Side-chain changes in a nanobody against a Sutterella enzyme

The target is malonate decarboxylase holo-[acyl-carrier-protein] synthase from Sutterella.

Target sequence: MLIRPHDLLFLTGKASLRDSLAPLIDGFWQPASMPVVVRRDAHNADWIPIGLRGPNRQDRQANWAKKGDVLRVLTPEDLASSSILDHSPLRDWPAVQAALKLLLRPAPAKWGITGSCGFSLAWGCSVMRASSDLDLVVNASLPLDKDEMRDWLQSFRNLLVGIDVQISTPSGGFALREWLLRDAVLLKTSSGPVLTDKPWGDLS

Starting nanobody binder, numbered sequentially along its chain: QLQLVESGGGLVQAGGSMRLSCAASRNDLDLDAGWHRQAPGKQRELVAKIFFNFTFYADSVKGRFTISRDNTKNTVYLQMNSLKVEDTAVYYCAARDRETLIYYWGQGTQVTVSS

Modelled complex:
Amino acid sequence: MLIRPHDLLFLTGKASLRDSLAPLIDGFWQPASMPVVVRRDAHNADWIPIGLRGPNRQDRQANWAKKGDVLRVLTPEDLASSSILDHSPLRDWPAVQAALKLLLRPAPAKWGITGSCGFSLAWGCSVMRASSDLDLVVNASLPLDKDEMRDWLQSFRNLLVGIDVQISTPSGGFALREWLLRDAVLLKTSSGPVLTDKPWGDLS
Amino acid sequence: QLQLVESGGGLVQAGGSMRLSCAASRNDLDLDAGWHRQAPGKQRELVAKIFFNFTFYADSVKGRFTISRDNTKNTVYLQMNSLKVEDTAVYYCAARDRETLIYYWGQGTQVTVSS
Repeated sequence: MLIRPHDLLFLTGKASLRDSLAPLIDGFWQPASMPVVVRRDAHNADWIPIGLRGPNRQDRQANWAKKGDVLRVLTPEDLASSSILDHSPLRDWPAVQAALKLLLRPAPAKWGITGSCGFSLAWGCSVMRASSDLDLVVNASLPLDKDEMRDWLQSFRNLLVGIDVQISTPSGGFALREWLLRDAVLLKTSSGPVLTDKPWGDLS
Repeated sequence: QLQLVESGGGLVQAGGSMRLSCAASRNDLDLDAGWHRQAPGKQRELVAKIFFNFTFYADSVKGRFTISRDNTKNTVYLQMNSLKVEDTAVYYCAARDRETLIYYWGQGTQVTVSS
């Protein structure tokens, strides 16, 4: 269906990739069991821009996956489910416990789990560290209310885990914390970063 | 409601072998299956899993353990060879619904490796 930045893809195999794998990633990544992460890049009719992980944080490789070889799409919002988190082998990790607490609270927008926590939940094995932040994404096609988002962000300060929120608009992605502090944000677009005070692209 | 029942655990000497079995109460779900283990004072860790036509093994068990599945009996096996004292743990059967991502767990079976 629709595939967005931060979505997780399970692929049929390594032959699904456009480029050769770096040795550490080739030795680590097991297709169908470990997802790849959709990244922002130029559109292509046949290829989805994706990122692969190696065994360490810095082991990352940009690549492209053939659209026809996607077995499953898993969204960050799919992972934000008490049923998934409570039954996960990772339920006792600090980031997962924080996500469970957040699910008990009203939120001003629907949110999803991304980053190392989202990857780990999808894989069923941890690539998190005890100090890992909980990374969230909010897909917002229409502008959000700053005061509601500020109140929501402030409700995180009691949690023992740092929480990073990325806002994804039709124009690109940006950090919630930056947007709440400044009039302009660094918007990550498919064509690169752009400094803007209108991250939803309301130019008309 | 999916139920998972483990069997085959017990006491074994180091260097020995043991086979664990996990029977599922349903065969109409699209499931990945696996084995996890938890030693006292440690977090539960993945040992092996089987999904589609692929298998995965933790580094600590590669070459010694083999996961397999018999779809006609709706059963998943873990053949454990060359057992070490550090393999001592409660072993849990796990199944994961591919659609919902929800895990289902057995009650666990104790494996104790003495030297």

All structures and outcomes here are computed predictions, plausible but unverified by measurement.

The first mutant changes the binder's K to R at position 49, F to T at 51 and Y to Q at 103. K49 hydrogen-bonds to target S33 and the W123 backbone, F51 rests on target A32 and S33, and Y103 on target H87 and P89. The model suggests that these changes leave affinity far lower than before. No reliable bound arrangement emerges, perhaps because two packing rings are lost. The starting sequence remains the working design.

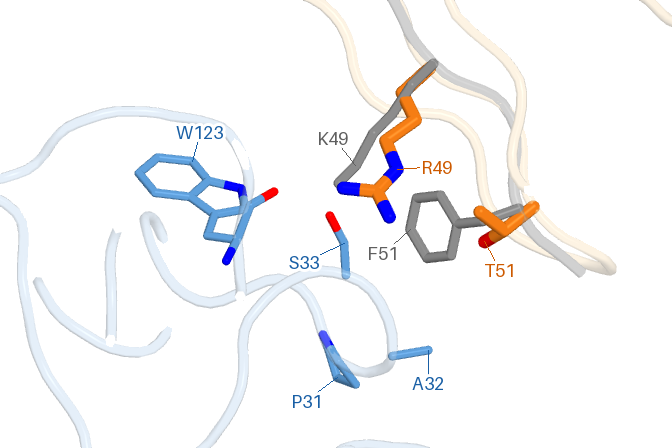
Binder K to R at 49 and F to T at 51, overlaid on the earlier pose, with old side chains gray, new ones orange and target P31, A32, S33 and W123 blue. Only one of the repeated predictions is pictured each time, with dashes for its possible hydrogen bonds; the text goes by what most predictions agree on, which may be fewer bonds.

The next mutant has F to W at position 51, L to S at 101 and Y to D at 103. Besides the ring contacts just described, this involves binder L101, which lies against target L74 and I84. Given these changes, the binder is predicted to bind far worse. Its placement becomes uncertain, plausibly because small polar groups replace hydrophobic packing.

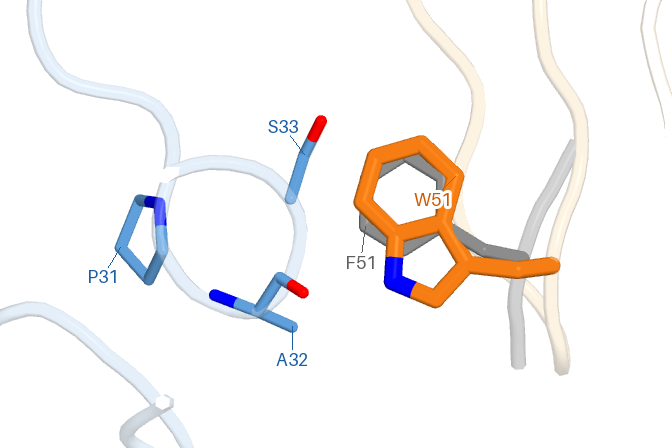
Binder F to W at 51, overlaid on the earlier pose beside target P31, A32 and S33.

The binder is changed by F to L at position 56, R to Q at 98 and L to Y at 101. F56 touches target Q30 and W123, and the R98 backbone hydrogen-bonds to target R72. What follows for predicted binding is essentially no net effect, and the mutant is not kept. Y101 meets target F10 and L74 and hydrogen-bonds to R72, but L56 and Q98 only graze the target, and hydrogen bonds to target S33 and L121 disappear. Gains and losses may cancel.

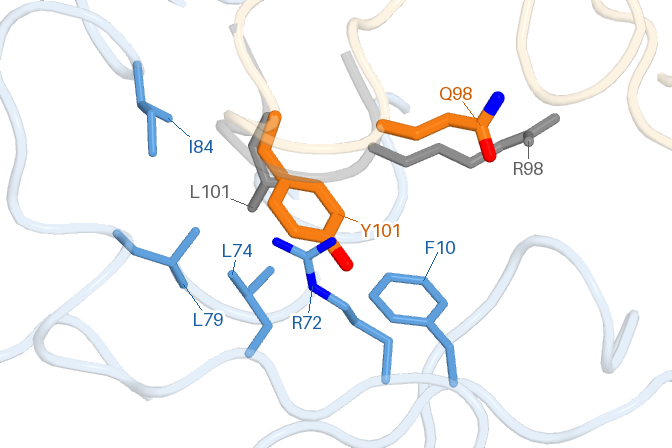
Binder L to Y at 101 and R to Q at 98, near target F10, R72 and L74.

Next come T to S at position 55, R to I at 96 and T to N at 100. The threonines brush target Q30 and I84 respectively, while binder R96 hydrogen-bonds to the backbone of target L121 and A122. Predicted binding verdict: greatly worsened. The model cannot place this mutant reliably, possibly because isoleucine's side chain cannot donate hydrogen bonds.

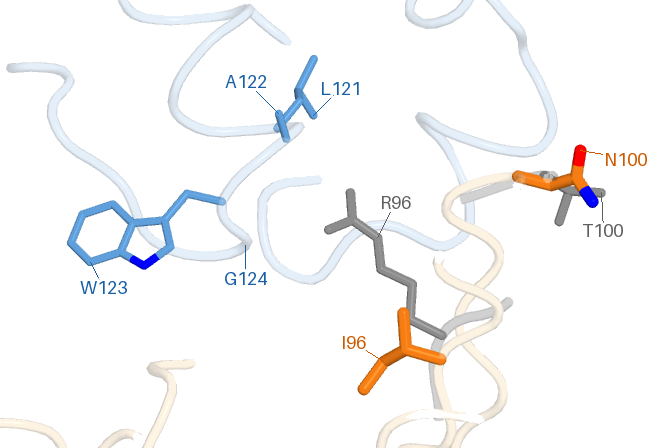
Binder R to I at 96 and T to N at 100, with target L121 through G124.

Another mutant combines F to H at position 51, F to N at 54 and R to Y at 96. Binder F54 grazes target A32, where F51 packs, and R96 holds the target backbone. The model suggests that this leaves affinity much lower. With no dependable complex to inspect, the loss cannot be assigned to any one change.

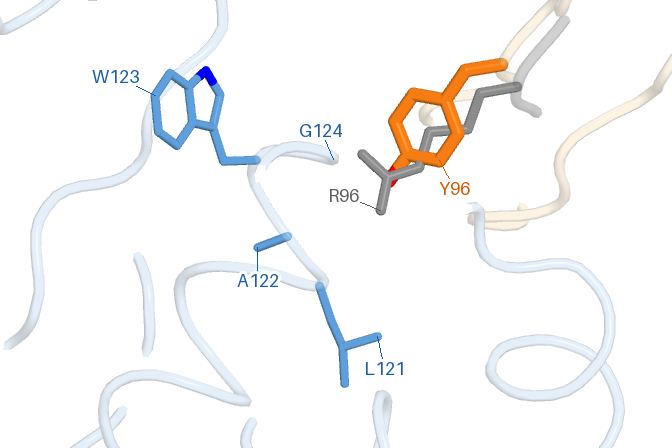
Binder R to Y at 96, with target L121 through G124.

Now the changes are F to S at position 56, R to Y at 98 and L to E at 101, replacing residues that touch target W123, R72 and L74 respectively. With these, the binder is expected to bind far worse. Its position is unresolved, though a charge beside the target's hydrophobic L74 and I84 could be costly.

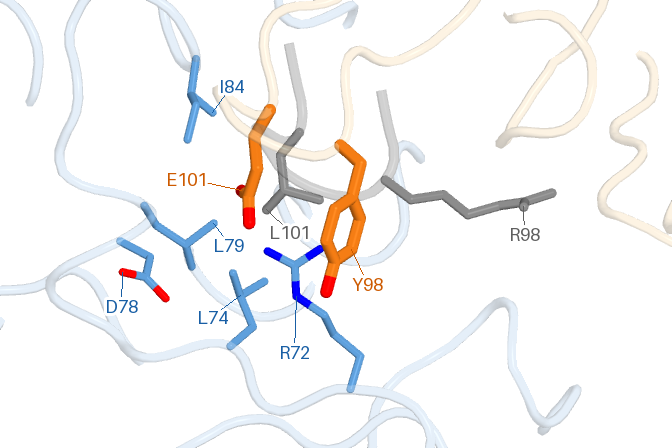
Binder L to E at 101 and R to Y at 98, overlaid on the earlier pose near target R72, L74 and I84.

The binder is changed by I to L at position 102 alone, where isoleucine sits against target S83 and H87. What follows for modelled binding is impairment. Leucine touches the same residues, so the contacts do not explain the difference.

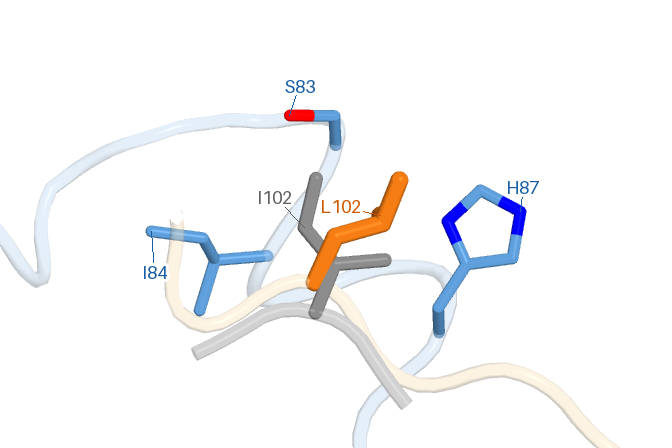
Binder I to L at 102, beside target S83, I84 and H87.

Y to N at position 103 replaces the binder ring lying on target H87 and P89. Computed binding verdict: greatly worsened, with no trustworthy placement. This change stands alone, so the position itself matters. Asparagine is probably too small and polar to cover the histidine and proline rings.

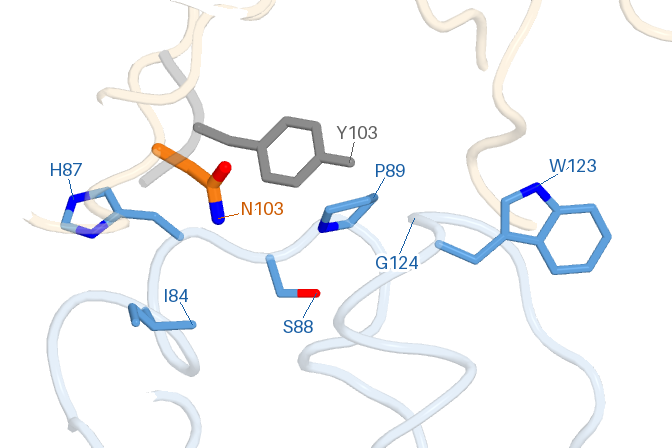
Binder Y to N at 103, beside target H87, S88 and P89.

The next mutant carries F to H at position 56, R to W at 96 and I to L at 102. The old residues contact the target around W123, L121 and S83 respectively. The model suggests that the combination leaves affinity far lower, and it finds no convincing complex. Leucine at 102 was less damaging alone, so the other changes probably add to the cost.

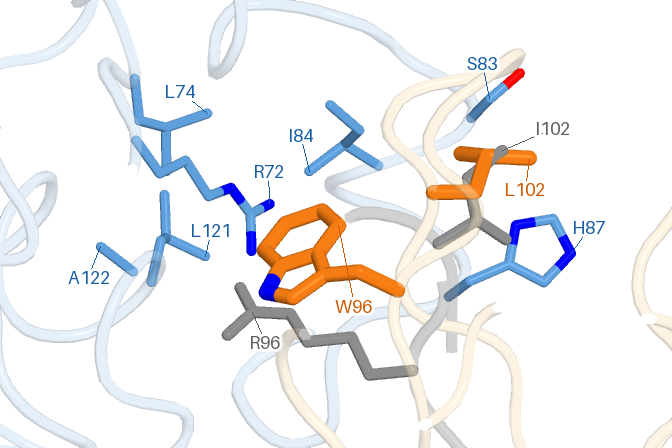
Binder I to L at 102 and R to W at 96, with target S83, H87, L121 and A122.

Consider F to G at position 51, R to S at 96 and E to R at 99. Binder F51 covers target A32 and S33, R96 bonds to target L121 and A122, and the E99 backbone bonds to target R72. Given this set, the binder is predicted to bind worse. It still docks, but G51 and S96 make no lasting contact, which probably accounts for the decline. R99 keeps the backbone bond, and new packing of binder Q43 on target W93 and binder F54 on target S33 may soften the loss.

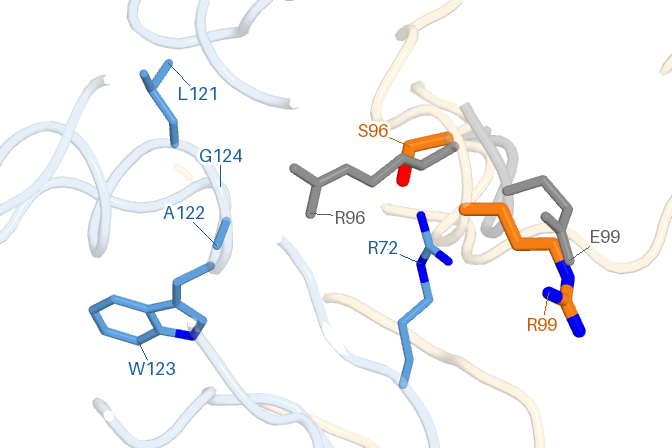
Binder R to S at 96 and E to R at 99, with target R72 and L121 through G124.

The binder is changed by Y to W at position 103, over target H87 and P89. What follows for predicted binding is enhancement, and this mutant becomes the working design. Tryptophan keeps those partners and adds target S88, suggesting that its broader ring covers this surface more fully. Elsewhere, binder F54 reaches target P31 and the T55 backbone bonds to target Q30, while binder K49 loses its bond to target S33 and I102 its packing on target H87.

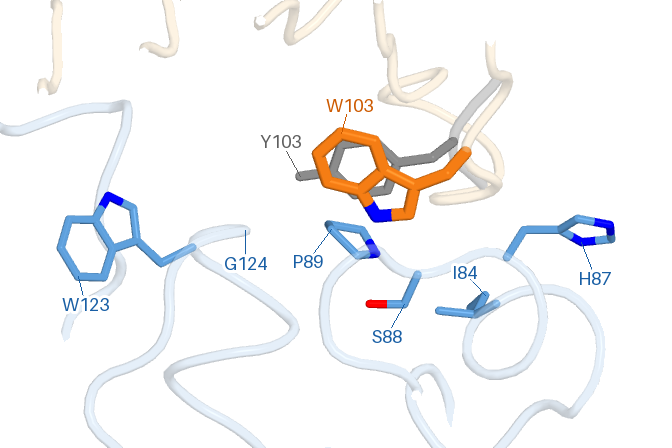
Binder Y to W at 103, beside target H87, S88 and P89.

On this background come K to I at position 49, F to W at 56 and W to V at 103. Binder K49 bonds to the target's W123 backbone, F56 lies on target W123 and C125, and W103 spans target H87 to P89. Expected binding verdict: greatly worsened. No clear bound arrangement appears. Losing the ring at 103 is a plausible contributor, though it is not isolated here.

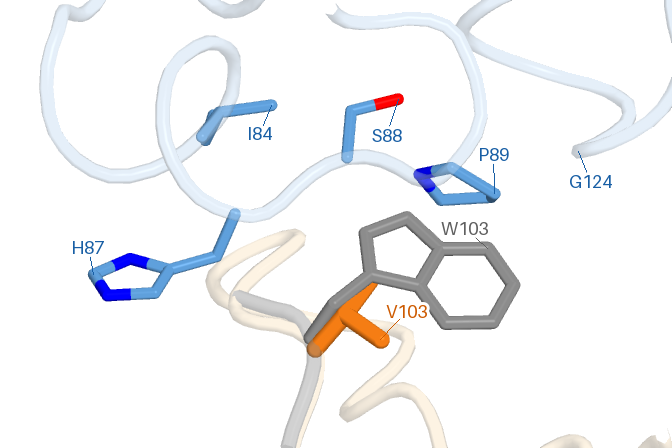
Binder W to V at 103, overlaid on the earlier pose beside target H87, S88 and P89.

R to H at position 96 replaces only the binder arginine that bonds to the backbone of target L121 and A122. The model suggests that this leaves affinity far lower, with the binder's placement in doubt. Arginine's long reach and hydrogen-bond donors probably suit these backbone carbonyls. Serine also lacks that reach, yet its mutant still docked, so a bulkier replacement may bring an additional problem of fit.

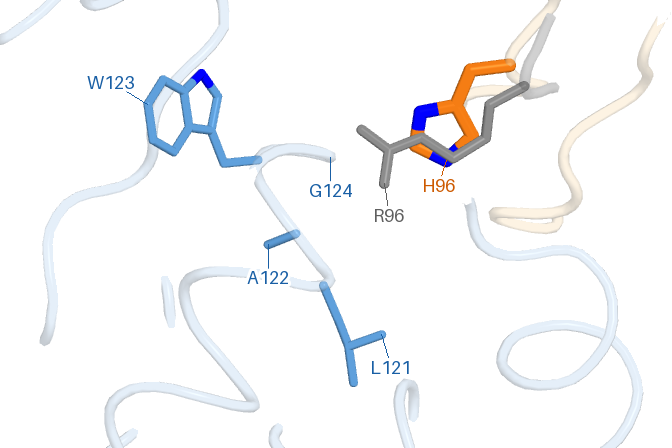
Binder R to H at 96, with target L121 through G124.

The next mutant has D to E at position 32, F to D at 54 and R to M at 98. Binder D32 skims target W123, F54 covers target P31 to S33, and the R98 backbone bonds to target R72. Given these changes, the binder is predicted to bind better, and all three enter the working design. D54 touches target Q30 and hydrogen-bonds to the backbone of A32 and S33. M98 keeps the backbone bond and adds packing on target F10, while E32 stays marginal. Binder R96 gains a bond to the target's W123 backbone, and L46 leaves target C125. A carboxylate facing backbone amides and a nonpolar chain against an aromatic ring could both help.

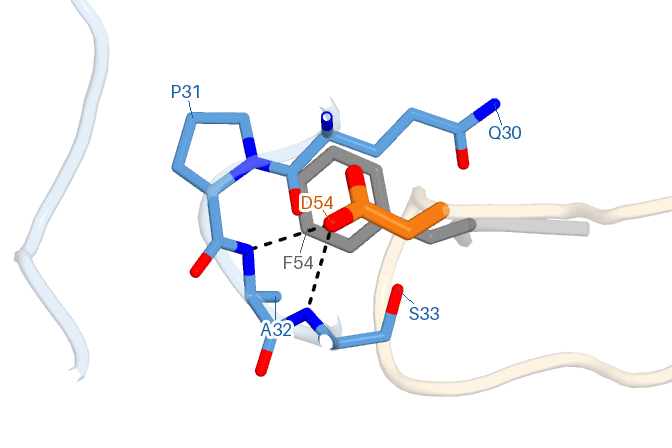
Binder F to D at 54, with target Q30 through S33.

The binder is changed by E to M at position 32, F to I at 51 and W to N at 103. E32 lightly touches target S33 and W123, while F51 and W103 cover the target around A32 and P89 respectively. What follows for predicted binding is severe impairment, without a credible complex. Asparagine at 103 was already harmful alone and may be enough to explain this.

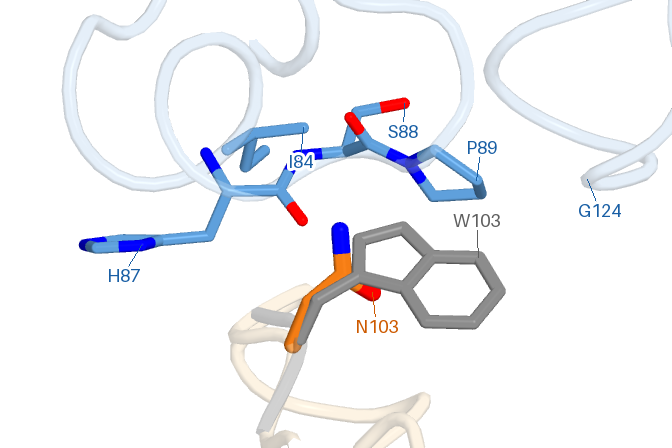
Binder W to N at 103, overlaid on the earlier pose beside target H87, S88 and P89.

Next are D to N at position 54, M to E at 98 and T to V at 100. Binder D54 bonds to target A32 and S33, M98 meets target F10 and R72, and T100 brushes target I84. Modelled binding verdict: greatly worsened. The docking is too uncertain to show why, though removing the charge at 54 or placing one beside target F10 might contribute.

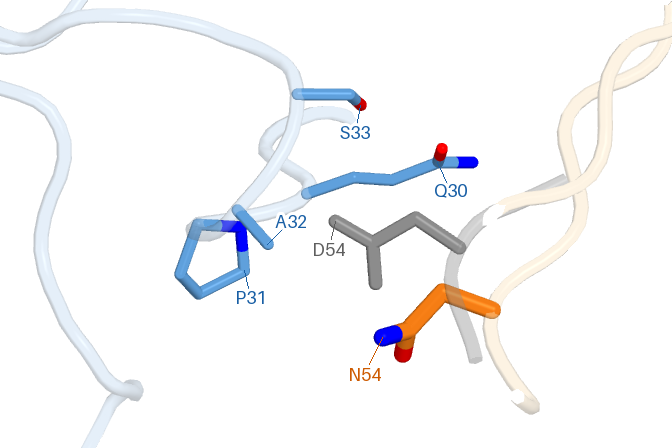
Binder D to N at 54, with target Q30 through S33.

Another mutant brings D to V at position 28, L to Y at 31 and L to F at 101. Of the old residues, only L101 consistently touches the target, at L74 and I84. The model suggests that these changes leave affinity higher, and the working design takes all three. F101 retains those partners and adds target F10 and R72, and binder L46 returns to target C125. V28 and Y31 make no stable contact, so the larger hydrophobic ring is the likeliest explanation, although it is not tested alone.

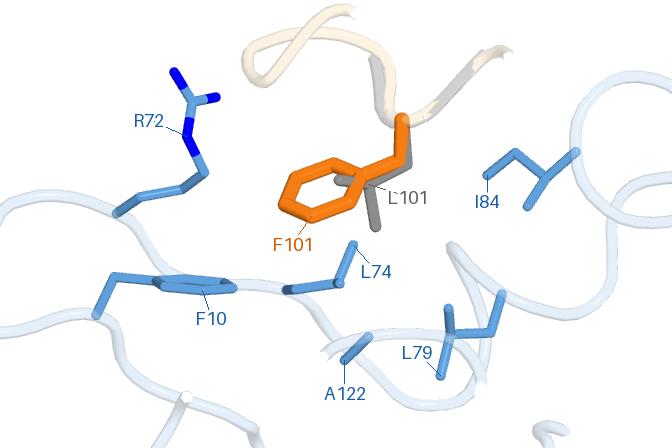
Binder L to F at 101, among target F10, R72, L74 and I84.

Now take K to Y at position 49, E to I at 99 and T to M at 100. Binder K49 bonds to the target's W123 backbone and touches C125, while E99 and T100 graze target R72 and I84 respectively. With these changes the binder is expected to bind worse, so they are dropped. Y49 hydrogen-bonds to target Q30 and W123, and the I99 backbone to target R72. However, binder M98 loses its bond to target R72, F56 leaves target C125 and F101 leaves target I84. The new contacts seem to come at the expense of established ones.

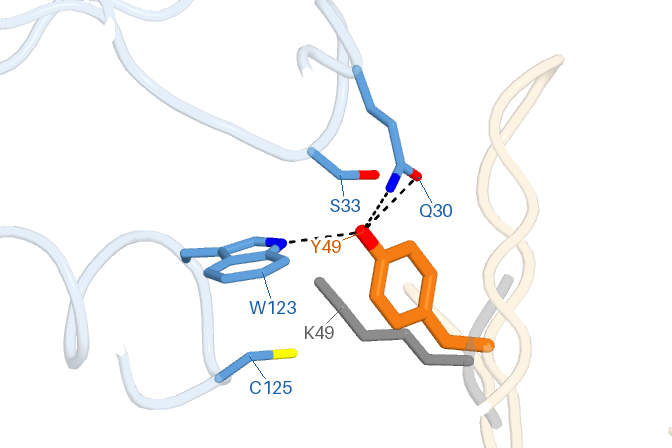
Binder K to Y at 49, with target Q30, S33, W123 and C125.

The best design carries V28, Y31, E32, D54, M98, F101 and W103, and is predicted to bind far better than the start, with a confidently modelled interface.

Final sequence: QLQLVESGGGLVQAGGSMRLSCAASRNVLDYEAGWHRQAPGKQRELVAKIFFNDTFYADSVKGRFTISRDNTKNTVYLQMNSLKVEDTAVYYCAARDMETFIWYWGQGTQVTVSS

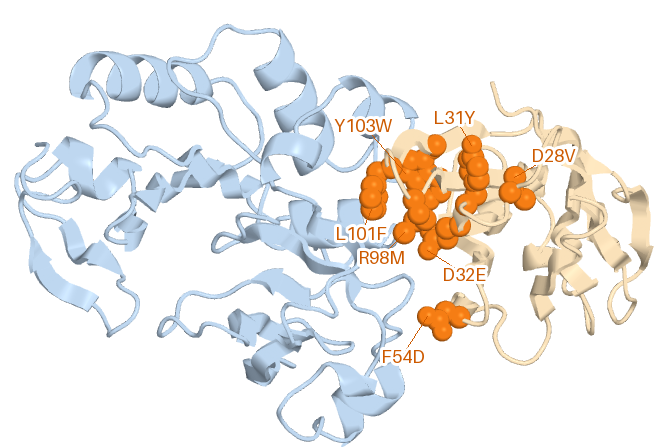
The final complex, with the target pale blue, the binder pale orange and side chains that differ from the start as orange spheres.

For this target, the predictions favor a broad aromatic ring at binder position 103, preferably tryptophan, over target H87 to P89, and arginine at 96 to hydrogen-bond with the target backbone from L121 to W123. They also prefer isoleucine to leucine at 102, beside target S83. Each of these preferences is supported by a change made on its own.

With less certainty, because the changes came in groups, they favor phenylalanine at 101 and methionine at 98 around target F10 and R72, aspartate at 54 and phenylalanine at 51 against target A32, and lysine at 49 by target W123. Binder F56 and framework L46 add packing on target C125, as framework H36 and W105 do on target P89.

The predictions argue against small side chains at 103 and against replacing arginine at 96. More tentatively, they disfavor serine or glutamate at 101, glutamate at 98, and new contacts that displace existing packing.